Editing a minibinder against an actinomycete alpha/beta hydrolase

The target was an alpha/beta hydrolase from Actinomycetes.

Target sequence: MATPGSRPQSVTQFNPIKPNLMGRCLMRFLAVHGGCHGAWAWDFVKPEMAKLGHEMVAVDLPGHGNRIDETATLESYRKAVVELMEPGDVLVGHSSGCVIAILAANEQPDLVSHLCLVAGILPVEGMPLAFERESADPGAGEDLHAENGAKLETYMRMTEGGEAFYFERPGAVAAFHNDCSEDLIDWVFPKLVPEPLAPLSVPVSVPNFWKQHDLSRSFIMGLRDTTCFPAMARLQAERLGVVPLEIDAGHSPWLSRPAEFARLLVAATKTKPVGPLVSTSLHATPEQTEAPAV

Starting binder sequence: MKKKKKDKKAFNEFLFLLFLIFDAVSSNKKLREAVFSFFKKEPRIDKEALEDFVEELEEILEGDEKVEEKLEDLREVVEEYYEE

All structures and binding outcomes described here were predicted by computation, and none came from an assay.

The first candidate, S26G, left predicted binding essentially unchanged. The binder's loop serine had only grazed target R133, and glycine only grazed target G139, so there was apparently little to lose. The starting design remained the current lead.

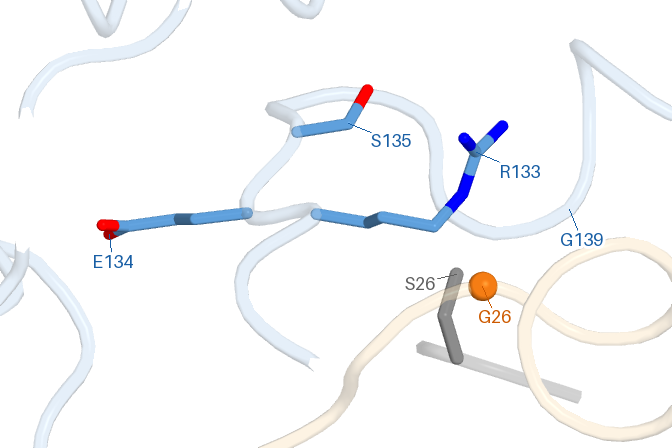
S26G near target R133, S135 and G139, with the old side chain in gray, the new one in orange and target residues in blue. The close-ups each come from a single predicted structure, whose polar contacts are dashed; the description keeps to bonds found in a majority of the models.

K9I/F19S/D23E/F39K brought a large predicted loss and could not be placed reliably on the target. Binder F19 had rested against target A130 and M156, F39 against target P128 and F131, and D23 had formed a salt bridge with target R133. Making two hydrophobic contacts polar was a plausible cause, although no edit was isolated.

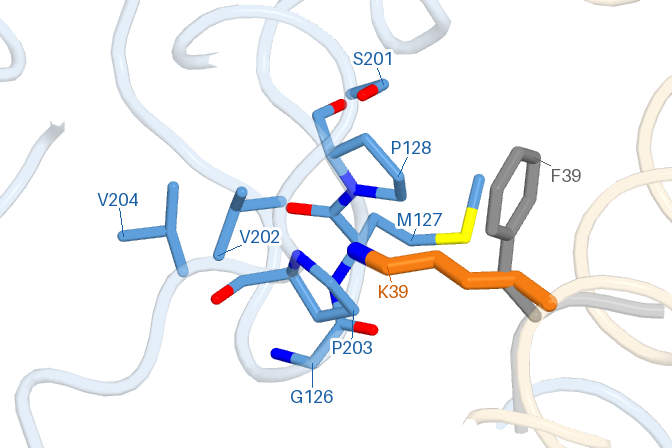
F39K, superimposed on the earlier pose, near target M127, P128 and S201.

F39R alone was strongly disfavored by the calculation, again with no dependable binding arrangement. This suggested that the nonpolar rings of target P128 and F131 needed a hydrophobic partner, which a charged arginine could not supply.

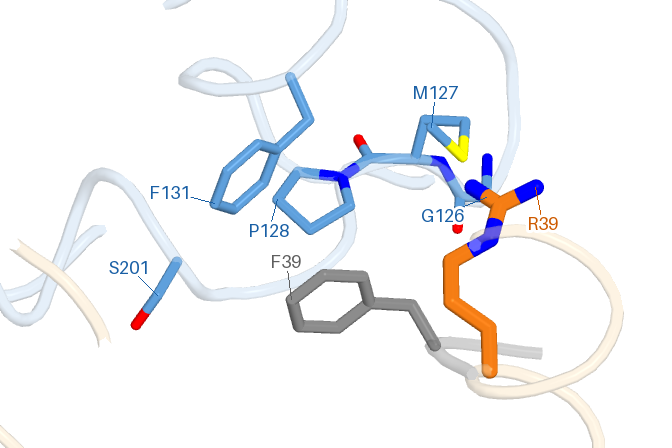
F39R, superimposed on the earlier pose, near target P128, F131 and S201.

L15E/F16L/F36E/K40V ranked far lower, and its placement was uncertain. Binder L15 had contacted target F131 and S201, while F36 had covered target M127. Burying carboxylates against such largely nonpolar surfaces was probably costly, but the four edits could not be judged separately.

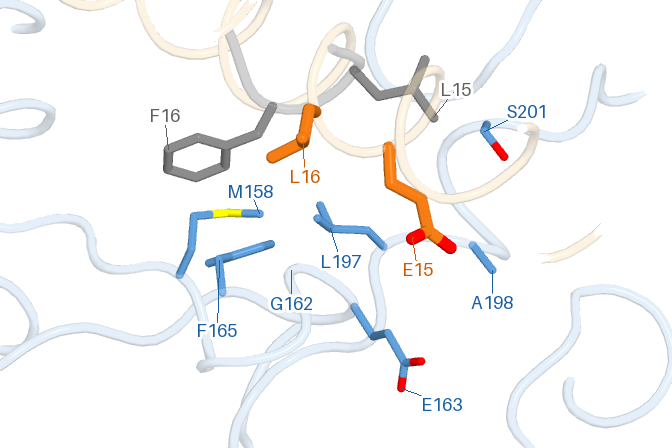
L15E/F16L with target M158, F165, L197 and S201.

E13R was predicted to weaken binding. Both side chains lay against target M158, so the local contact did not explain the result. Elsewhere, binder K9 lost its contact with target G161, and binder L15 with target F131.

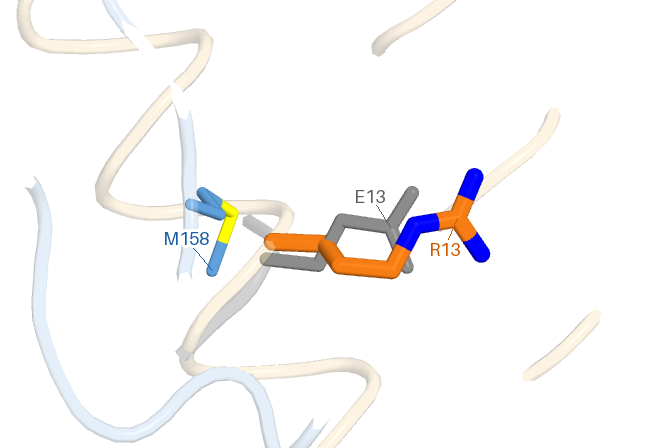
E13R beside target M158.

F19M produced a predicted gain and became the current lead. Phenylalanine had contacted target A130 and M156, whereas methionine kept A130 and reached target F131, F165 and L200. Its flexible, unbranched chain probably fitted this hydrophobic patch better than a rigid ring. Along the same binder helix, F11, L15 and D23 gained contacts with target S201, L197 and L152, respectively.

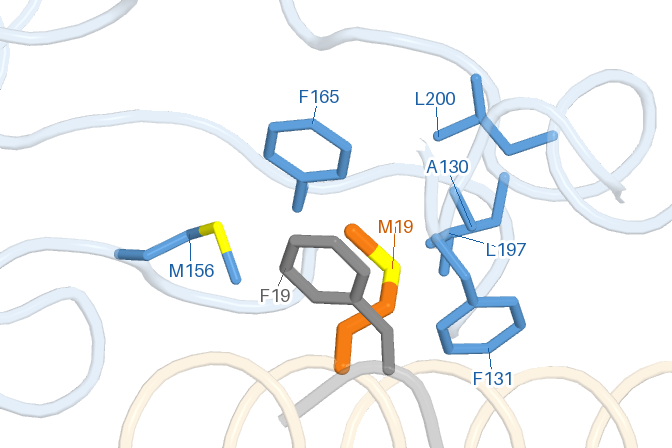
F19M among target A130, F131, M156, F165 and L200.

The calculation strongly disfavored D23Y/A24G and gave it no trustworthy placement. Tyrosine removed the charge that had paired with target R133. Binder A24 had made no lasting target contact, but glycine may have added to the loss by destabilizing the helix.

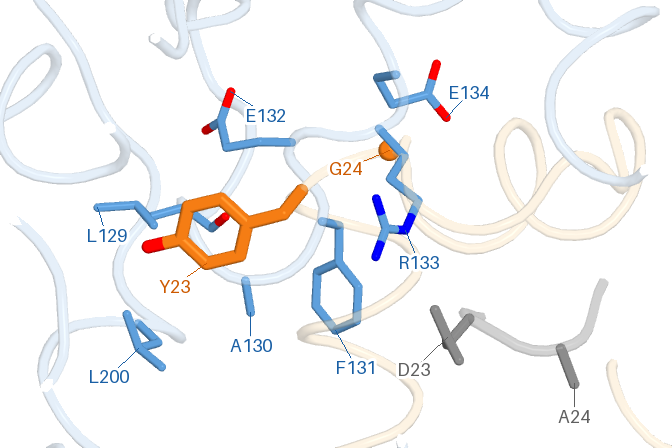
D23Y/A24G, superimposed on the earlier pose, near target F131, R133 and E134.

L15F/A24M ranked about level with the current lead and was not kept. Phenylalanine retained leucine's contacts with target F131, L197 and S201 and added A130 and L200, while the new methionine merely brushed target E153. Binder F11 and V35 lost contacts with target S201 and M127, respectively, perhaps offsetting the extra packing.

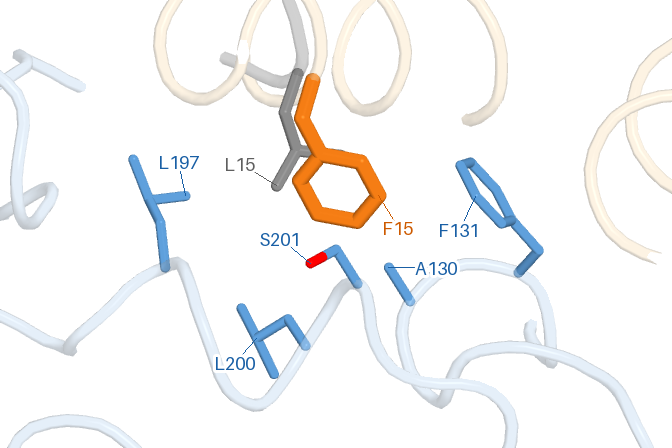
L15F among target A130, F131, L197, L200 and S201.

A predicted loss followed L20A/D23Y/K29E/R32F. Alanine gave up most of leucine's packing against target M156. Tyrosine leaned on target R133 and made a backbone hydrogen bond to target H145, while phenylalanine settled against target V124, M127 and S281. These contacts apparently did not repay the lost salt bridges from binder D23 and R32 to target R133 and E134.

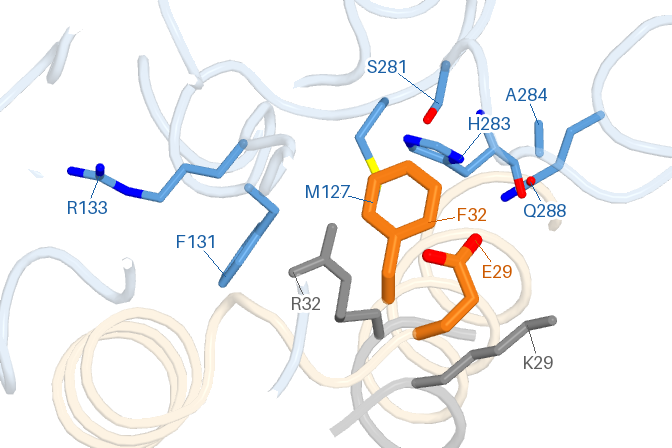
R32F/K29E with target M127, S281 and H283.

F16L/K70R was predicted to strengthen binding, and both edits joined F19M in the current lead. Leucine preserved the hydrophobic contacts with target M156, M158 and F165, dropping R157, and arginine maintained the salt bridge to target E153. Binder K9 gained a hydrogen bond to the backbone of target E160 and contacts with target G161 and G162. The smaller leucine may have let the helix settle toward that loop, although neither edit was tested alone.

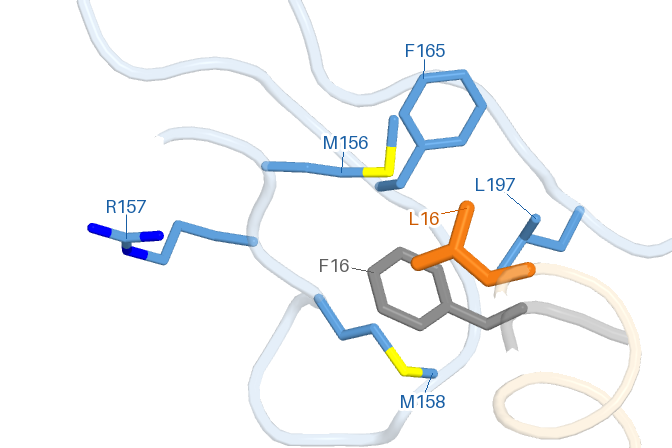
F16L beside target M156, R157, M158 and F165.

K8Q/L15F/F22Q/R32K ranked lower. Binder F22 had lain against target M127 and F131; glutamine instead met target F131 and R133, probably offering a poorer nonpolar surface. The new phenylalanine traded target L197 for L200, and the new lysine hydrogen-bonded to target S281. Binder K9 also lost its hold on the target loop around E160, leaving several possible causes.

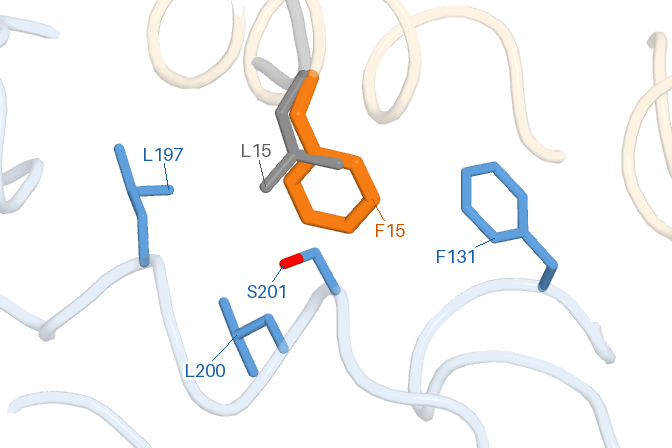
L15F with target F131, L197, L200 and S201.

For L15H/A24F the predicted loss was large, and no reliable complex emerged. The more polar histidine may have suited target F131 and L197 less well than leucine had. Phenylalanine also added bulk where alanine had only skimmed target E142, so either edit could have contributed.

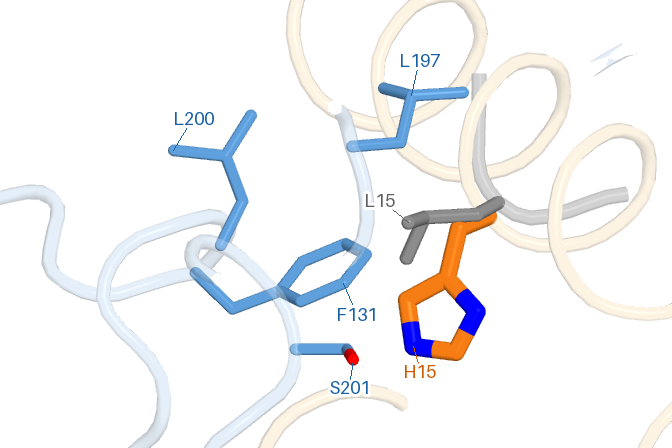
L15H with target F131, L197, L200 and S201.

F22A/V25Y/S27Y/F36Y was disfavored by the calculation. Alanine scarcely reached target F131, and binder Y36 kept target M127 but lost G126. Binder Y27 added a contact with target H283, while Y25 found no steady partner. Reduced hydrophobic cover over target F131 was a reasonable but unproven explanation.

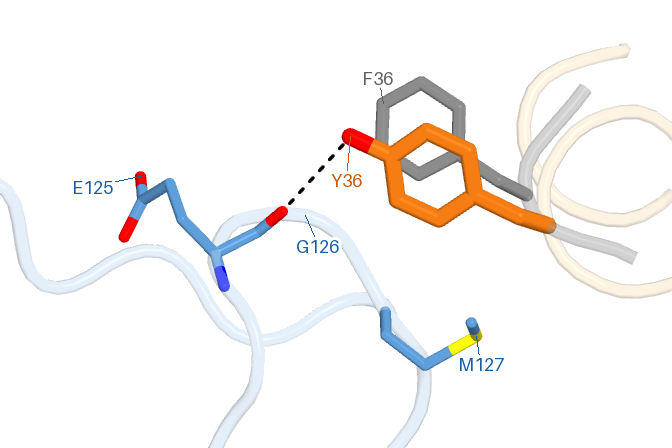
F36Y beside target E125, G126 and M127.

K6R/A24K/R44Y/R70K ranked higher and became the current lead. Binder K24 formed a new salt bridge with target E153, while the restored K70 both touched and paired with the same glutamate. Binder R6 and Y44 had no persistent target contacts, and elsewhere binder E42 gained a hydrogen bond to target S201. Added positive charge around target E153 plausibly helped, although the gain belonged to the edits as a group.

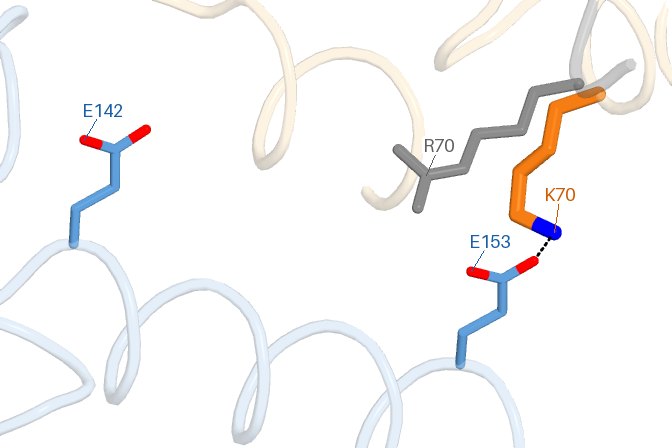
R70K with target E142 and E153.

That candidate was the best overall and was predicted to bind far more strongly than the starting design. Its net edits were K6R/F16L/F19M/A24K/R44Y.

Final binder sequence: MKKKKRDKKAFNEFLLLLMLIFDKVSSNKKLREAVFSFFKKEPYIDKEALEDFVEELEEILEGDEKVEEKLEDLREVVEEYYEE

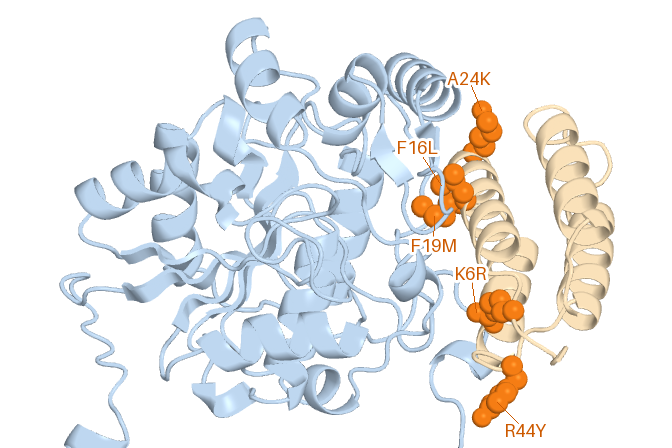
The final complex, with the target in pale blue, the binder in pale orange and side chains that differ from the start as orange spheres.

For this target, the predictions favored a hydrophobic face spanning two binder helices. Binder L15, L18, M19, F22, V35 and F39 gathered around target F131, with L16 against target M158 and F165 and F36 against target M127. Single edits gave the clearest guidance: flexible methionine was preferred to phenylalanine at binder position 19, phenylalanine to arginine at 39, and glutamate to arginine at 13. Combined edits suggested that binder positions 15 and 16 could take leucine or phenylalanine, and that 22 was best kept large and nonpolar.

Around that face, the predictions favored complementary charges, with binder D23 opposite target R133 and binder K24 and K70 opposite target E153. They disfavored candidates that put charged or polar side chains into the hydrophobic face or exchanged its flanking salt bridges for aromatic packing.